# Fitting a minibinder to an actinomycete response regulator domain

An arginine on a short helix marks one edge of this site, next to an aspartate in the preceding loop. Beside it, isoleucine and alanine side chains form a nonpolar surface that runs toward a tyrosine-bearing strand. The target is a response regulatory domain-containing protein from Actinomycetes, possibly just one domain of it, and the binder is a 92-residue miniprotein.

Target: MFGGGPATTTGAADRAGTDWVMNRTPPPRLRVLVADDNPVIGDALRALLDSEPDIEVVAVALDAGEAVALAELLSPEVAVLDVRIPGGGGAWMAREIRRRVPHTRLMAFSAHSDTRSIAQMASAGVTEYLVKGSPNTEIVAAIRRVCANSANGTE

Starting binder: SNKKYSPEEAVDALEAIIKKFEKEEGEDPNKISEAIKSEEGQAEYIRKRFEILKELLSEKGEEGVENMTEEEAEEIAKKLYEKLKELKKELQ

Backbone model:
Amino acid sequence: MFGGGPATTTGAADRAGTDWVMNRTPPPRLRVLVADDNPVIGDALRALLDSEPDIEVVAVALDAGEAVALAELLSPEVAVLDVRIPGGGGAWMAREIRRRVPHTRLMAFSAHSDTRSIAQMASAGVTEYLVKGSPNTEIVAAIRRVCANSANGTE
Amino acid sequence: SNKKYSPEEAVDALEAIIKKFEKEEGEDPNKISEAIKSEEGQAEYIRKRFEILKELLSEKGEEGVENMTEEEAEEIAKKLYEKLKELKKELQ
Repeated sequence: MFGGGPATTTGAADRAGTDWVMNRTPPPRLRVLVADDNPVIGDALRALLDSEPDIEVVAVALDAGEAVALAELLSPEVAVLDVRIPGGGGAWMAREIRRRVPHTRLMAFSAHSDTRSIAQMASAGVTEYLVKGSPNTEIVAAIRRVCANSANGTE
Repeated sequence: SNKKYSPEEAVDALEAIIKKFEKEEGEDPNKISEAIKSEEGQAEYIRKRFEILKELLSEKGEEGVENMTEEEAEEIAKKLYEKLKELKKELQ
């Protein structure tokens, strides 16, 4: 996976094969949607992720329906999903985003580590699961990992 | 039972079976920290628990929890529990 999504456009020149000056444009940042009804979590993730040169939080949703609508509107590369969020819950939210925006990668960021929470998110198509309290470096690494998208253990 | 579970019923069954095993082994089902001392280890345990469960569900098929029977839920939960015991030893 290259430092942006496929077909990513930035700046004035974005088409392949048109101008060799265009290759000096930095790759677009990974666009992240955060869905968590606790504004402290949203603020902390925005502060952490926006400080990375290759990551940008494009929206914070406070309930599941808002998250689904924003994912459809903004087409983020990654959605970071609270498991227990009002308006439908994390698993419903994950399924809806996957259905409507299938290129968006899904990860969980949860205060809950019980089997129910983990199984719900795994069955909904989430591919990474982090607990709140994880070190900042692990949060950033998980976002990059979920976007890398290489068929897992190839290489 | 021979009933096929809804996805929500399957998730409930998996959790109930795992909690039963944890309680029978003398573990407190509401505490992870006692088995693994560091916060980094606890985070890795949860991440790996997710990966193990994801793998076990994929062995059933791409549907995961859909149309899971009680027998399948018990089998998956037993496998998950055994793998978690090994993982706790590795992370202690």

All structures here are predictions, and each statement about binding comes from assessing their interfaces, not from measurement.

At the start, the binder's first helix faces that arginine, Arg116, while its second lies across the target's Ile118, Ala122 and Tyr129. Each mutant is made from and compared with the template, meaning the best design so far.

## p.Leu53Arg

With p.Leu53Arg, computed binding goes down sharply. The binder's Leu53, on the second helix, rests against target Ile118 and Ala119, whereas the arginine mutant cannot be placed reliably. A likely reason is that this nonpolar patch favors a compact hydrocarbon and offers nothing to offset a charge.

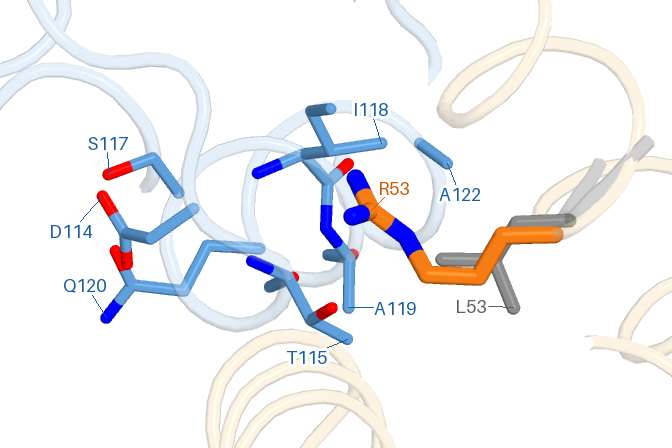
p.Leu53Arg overlaid on the template's pose near Ile118, Ala119 and Ala122, with the old side chain gray, the new one orange and target residues blue. Only one of the repeated predictions is pictured each time, with dashes for its possible hydrogen bonds; the discussion ignores those that don't recur across predictions.

## p.Leu57Val

Predicted binding is weaker for p.Leu57Val. Leu57, a turn further along, only grazes target Ala122, and the shorter valine has no persistent contact. Binder Glu15 gains a salt bridge to Arg116, but that does not compensate. The leucine may seal the edge of the patch, or suit a helix better than beta-branched valine.

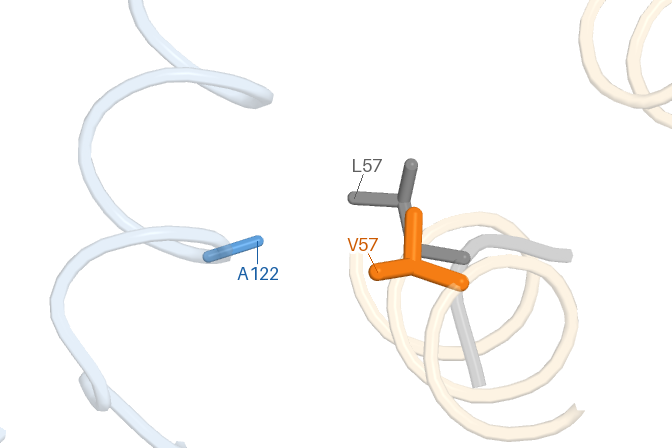
p.Leu57Val beside target Ala122.

## p.Glu8Lys and p.Phe50His

The mutant carrying p.Glu8Lys and p.Phe50His is predicted to bind far worse, and its position on the target is uncertain. In the template, Glu8 forms a salt bridge with target Arg116, and Phe50 nestles among Ile118, Ala122 and the stretch from Val126 to Tyr129. Lysine would repel the arginine, and histidine is a smaller, more polar filling for the hollow. Either could be responsible.

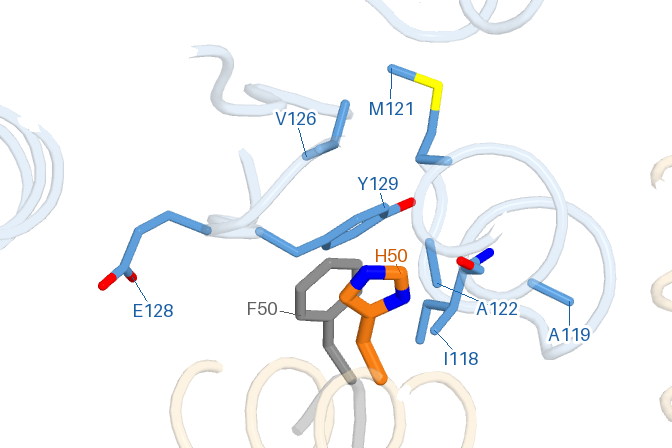
p.Phe50His overlaid on the template's pose among target Ile118, Ala122, Val126 and Tyr129.

## p.Glu15Asp

p.Glu15Asp is predicted to be advantageous. Glu15, on the first helix, lies against target Arg116 and close to the similarly negative Asp114. Aspartate keeps both neighbors and adds a hydrogen bond to the Arg116 backbone, suggesting that the shorter side chain positions its carboxylate better. This mutant becomes the template.

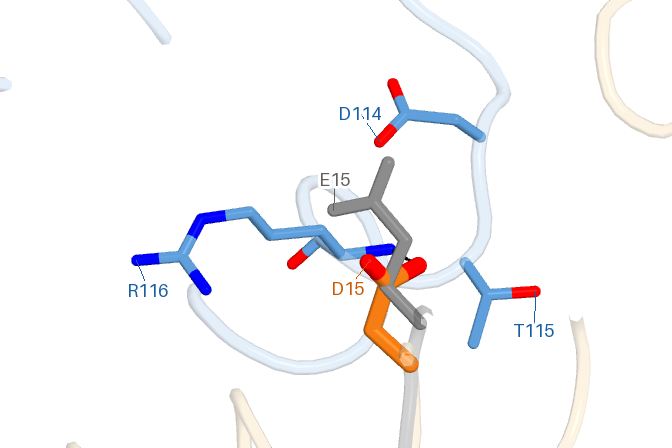
p.Glu15Asp beside target Asp114, Thr115 and Arg116.

## p.Glu40Ile

Computed binding goes down with p.Glu40Ile. Glu40, on the second helix, sits near target Glu138, so removing its charge might seem helpful. But isoleucine finds no lasting partner, and binder Phe50 loses a contact with Met121. The local contacts do not readily explain the result.

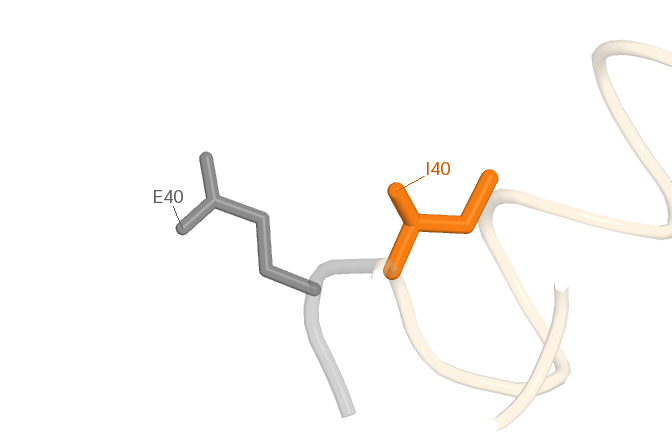
p.Glu40Ile, with the old binder overlaid on the new pose and no target residue near enough to draw.

## p.Arg47Leu

p.Arg47Leu is predicted to be severely damaging. The binder's Arg47 is near another positive charge, target Arg145, and leucine removes that repulsion while only brushing Glu128, Tyr129 and Arg145. However, the target's acidic Glu128 and Glu138 are also nearby, so a long, positive side chain may suit the neighborhood overall.

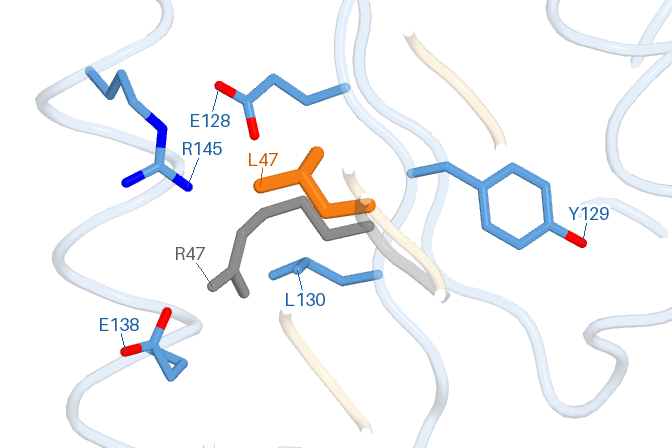
p.Arg47Leu near target Glu128, Tyr129, Glu138 and Arg145.

## p.Arg47Met and p.Val65Leu

Together, p.Arg47Met and p.Val65Leu give weaker predicted binding. Methionine makes only glancing contact with target Tyr129 and Leu130, while leucine at binder loop position 65 touches Ser123 just as valine does. The effects cannot be separated, but both uncharged replacements for Arg47 are consistent with a useful role for its charge.

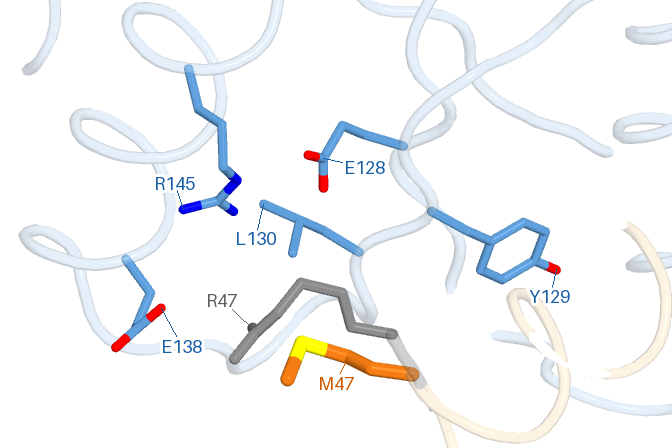
p.Arg47Met near target Tyr129, Leu130, Glu138 and Arg145.

## p.Phe50Ile and p.Leu53Glu

Predicted binding is much weaker with p.Phe50Ile and p.Leu53Glu, and no dependable arrangement of the complex emerges. Both template residues contact target Ile118, with Phe50 extending to the strand and Leu53 to Ala119. Isoleucine lacks the ring's broad face, and glutamate brings a charge to a nonpolar surface, so both plausibly contribute.

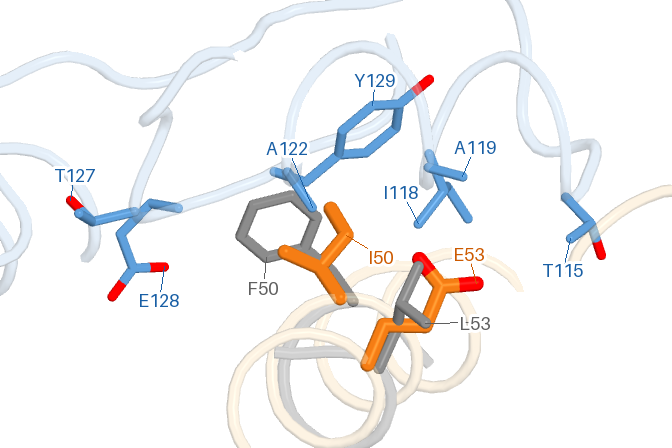
p.Phe50Ile and p.Leu53Glu overlaid on the template's pose by target Ile118, Ala119, Ala122 and Tyr129.

## p.Phe50Leu and p.Lys54Tyr

Combining p.Phe50Leu with p.Lys54Tyr sends computed binding steeply down. Again the binder's placement is unreliable. Leucine keeps position 50 nonpolar but may underfill the hollow, and tyrosine is a bulky substitute for Lys54, which in this template lightly touches target Val126 and Thr127. The pattern suggests that Phe50's shape matters, although it is never changed alone.

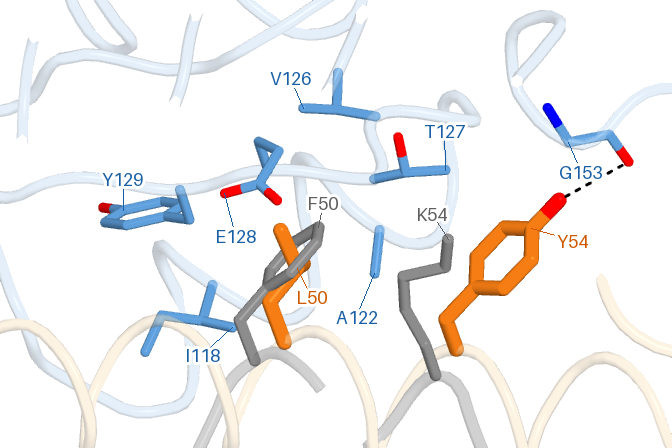
p.Phe50Leu and p.Lys54Tyr near target Ile118, Ala122, Val126, Thr127 and Tyr129.

## p.Ser33Glu and p.Arg49Gly

The mutant with p.Ser33Glu and p.Arg49Gly is predicted to bind far better. Binder loop position 33 has no regular target contact before or after. Arg49, on the second helix, hydrogen-bonds to target Thr115 and the Ser113 backbone and leans on Ile118, all of which glycine gives up.

The gains appear elsewhere. Binder Asp15 forms a salt bridge with Arg116 and no longer crowds Asp114, Asn30 comes against Asp114, and Arg47 reaches Leu130. Removing a bulky side chain may let the binder settle more favorably, though Glu33 could also contribute. Both mutations enter the template.

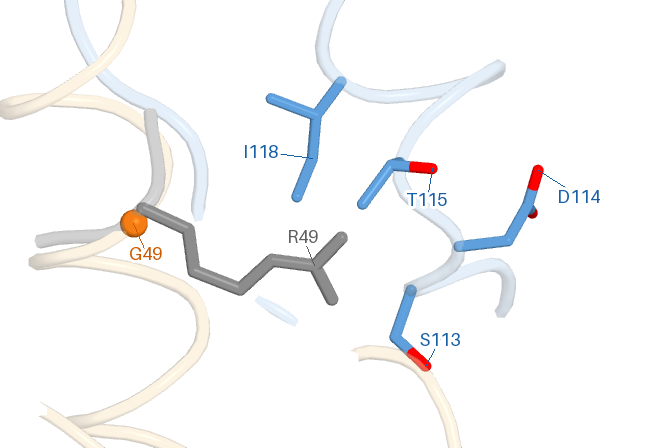
p.Arg49Gly beside target Ser113, Asp114, Thr115 and Ile118.

## p.Leu53Met and p.Lys54Glu

p.Leu53Met with p.Lys54Glu is predicted to be highly damaging. Leu53 now touches target Ile118, Ala119 and Ala122, but methionine retains only Ala119. Glutamate stays against Thr127 yet cannot donate the hydrogen bond that Lys54 makes to its backbone. Binder Asn30 also loses Asp114 and Thr115, and Ala43 loses Ser134. Both local changes look unfavorable, and their shares are unknown.

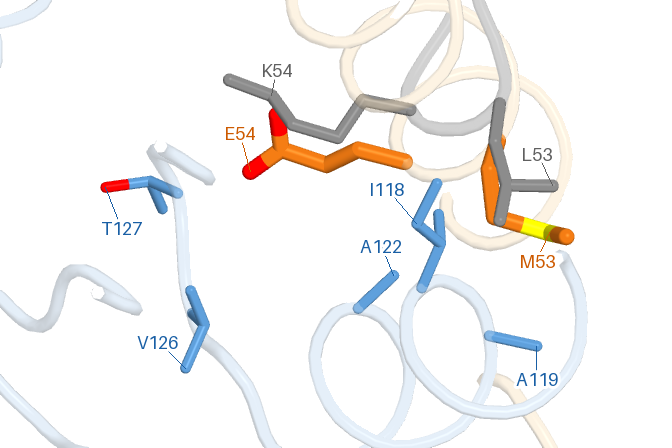
p.Leu53Met and p.Lys54Glu against target Ile118, Ala119, Ala122 and Thr127.

## p.Asp12Ser and p.Ala43Tyr

For p.Asp12Ser plus p.Ala43Tyr, predicted binding is weaker. On the first helix, serine reduces Asp12's salt bridge with target Arg116 to a hydrogen bond. On the second, tyrosine extends Ala43's contact with Ser134 to Gly133 and Pro135, and hydrogen-bonds to the Gly133 backbone. Binder Ile46 gains Val131, but Asn30 loses its hold on Asp114 and Thr115. The added contacts apparently do not repay the losses around Arg116.

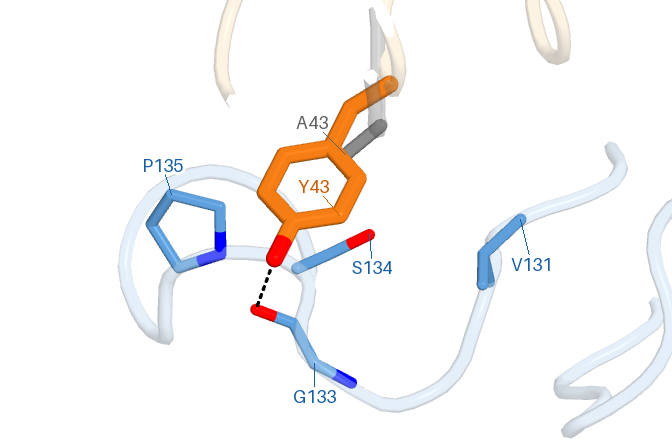
p.Ala43Tyr beside target Gly133, Ser134 and Pro135.

## p.Lys48Glu and p.Ser58Lys

Computed binding goes down when p.Lys48Glu accompanies p.Ser58Lys. Neither of these second-helix positions consistently touches the target, before or after. Even so, the Asp15 salt bridge to target Arg116 and the Asn30 contacts disappear, while Ile46 gains Val131. The effect is presumably indirect, and the contacts do not reveal its origin.

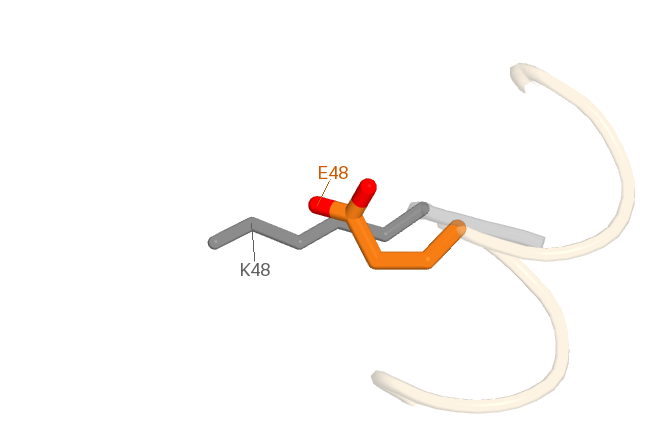
p.Lys48Glu, with no target residue within drawing range.

## p.Pro7Gln and p.Val11Ala

With p.Pro7Gln and p.Val11Ala on the first helix, the binder is predicted to bind much worse. Glutamine hydrogen-bonds to target Arg95, which proline only skims, and Ile46 picks up Val131. Alanine keeps Val11's contacts with Ala119 and Gln120 but falls short of Arg116, and Asp15 loses its salt bridge there. Valine may help hold the arginine in place, though losing proline could also alter the helix.

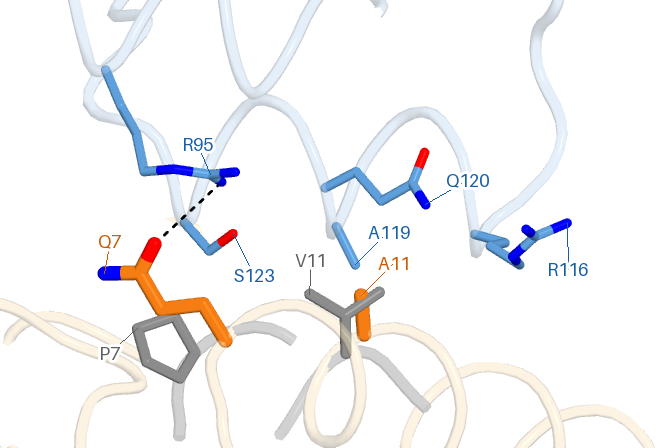
p.Val11Ala and p.Pro7Gln near target Arg95, Arg116, Ala119 and Gln120.

## p.Ala43Lys and p.Glu51Tyr

Predicted binding is far weaker for p.Ala43Lys with p.Glu51Tyr. Lysine adds target Gly133 to alanine's Ser134 contact. Tyrosine removes Glu51's repulsion with Glu128, lies against that residue, and hydrogen-bonds to it and Arg145. Binder Ile46 and Lys54 gain Val131 and Ala122, respectively. However, Val11 leaves Arg116, and Asn30 leaves Asp114 and Thr115. Added bulk on this side may shift the binder away from the opposite edge.

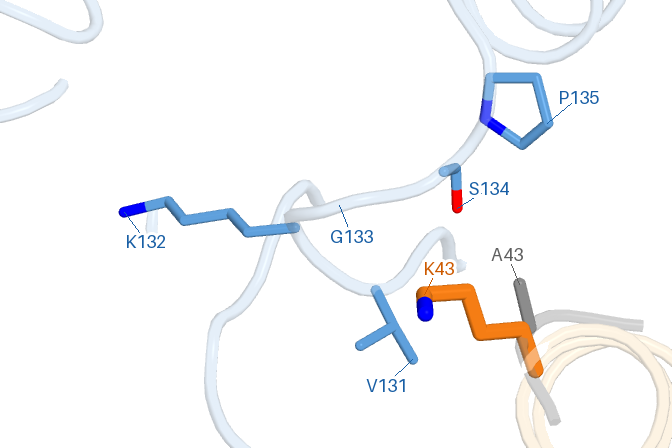
p.Ala43Lys beside target Gly133, Ser134 and Pro135.

## p.Val11Trp and p.Lys54Trp

The pair p.Val11Trp and p.Lys54Trp is predicted to be very damaging, leaving the binding mode unresolved. Val11 fits against target Arg116, Ala119 and Gln120, where tryptophan may be too large, just as alanine may be too small. At position 54, tryptophan would probably forfeit lysine's hydrogen bond to the Thr127 backbone.

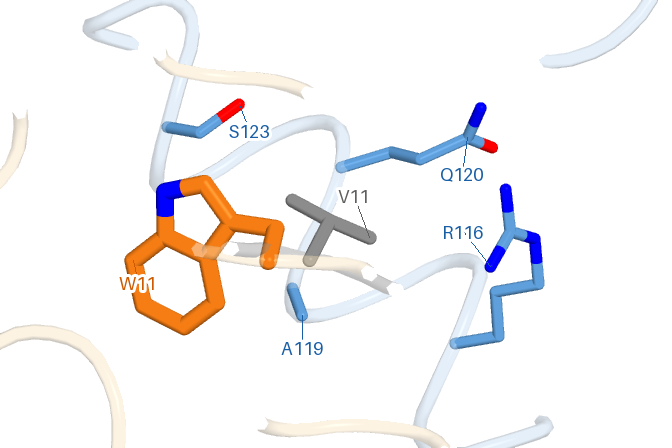
p.Val11Trp overlaid on the template's pose near target Arg116, Ala119, Gln120 and Ser123.

## p.Asn30Asp and p.Val65Trp

Computed binding goes up with p.Asn30Asp and p.Val65Trp, both in binder loops. Aspartate preserves asparagine's contact with target Asp114 and its hydrogen bond to the Thr115 backbone. It adds a bond to the Thr115 side chain, at the price of a negative charge beside Asp114. Tryptophan spreads over Ala119, Ala122 and Ser123, whereas valine, like leucine earlier, reaches only Ser123.

Elsewhere, binder Glu8 meets Arg95 and Ile46 gains Ile118 and Val131, while Ala43 loses Ser134 and Leu53 loses Ala122. Either mutation could supply the benefit, and both are kept.

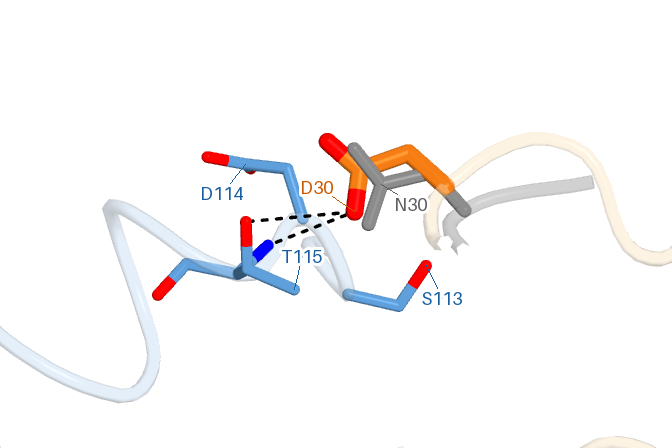
p.Asn30Asp beside target Ser113, Asp114 and Thr115.

## The resulting design

This last mutant is the best overall, carrying p.Glu15Asp, p.Asn30Asp, p.Ser33Glu, p.Arg49Gly and p.Val65Trp. It is predicted to bind far better than the starting design, and its interface is modelled with confidence.

Final binder: SNKKYSPEEAVDALDAIIKKFEKEEGEDPDKIEEAIKSEEGQAEYIRKGFEILKELLSEKGEEGWENMTEEEAEEIAKKLYEKLKELKKELQ

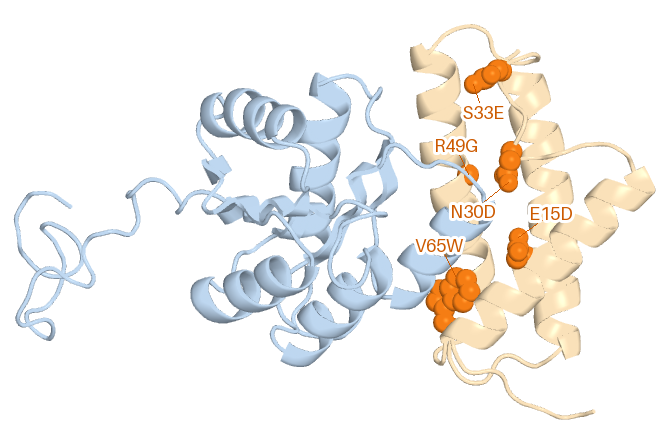
The final complex, with the target pale blue, the binder pale orange and side chains that differ from the start as orange spheres.

## What this target wants

The predictions favor a closely fitted nonpolar center. Binder Phe50 fills the hollow between target Ile118, Ala122 and Tyr129, flanked by Ile46 and Leu53, with Leu57 at the margin and room for a broad ring at position 65. Lys54 supplies a hydrogen bond to the Thr127 backbone.

Around target Arg116, they favor acidic binder residues at 12 and 15 and a medium-sized nonpolar side chain at 11. Nearby, Glu8 pairs with target Arg95, and a short hydrogen-bond acceptor at 30 engages Thr115. Glycine at 49 is favored, at least alongside Glu33. Across the site, the preference is for arginine at 47, which in the final model forms a salt bridge with Glu138 despite neighboring Arg145.

The predictions discourage charge at 53, uncharged replacements at 47, and shortening Leu57. With less certainty, because the mutations come in pairs, they also discourage replacing Phe50 or Lys54, resizing Val11 and enlarging Ala43. Removing an apparent repulsion or adding a local contact is no guarantee of stronger predicted binding, particularly when the contacts from Asp114 to Arg116 suffer.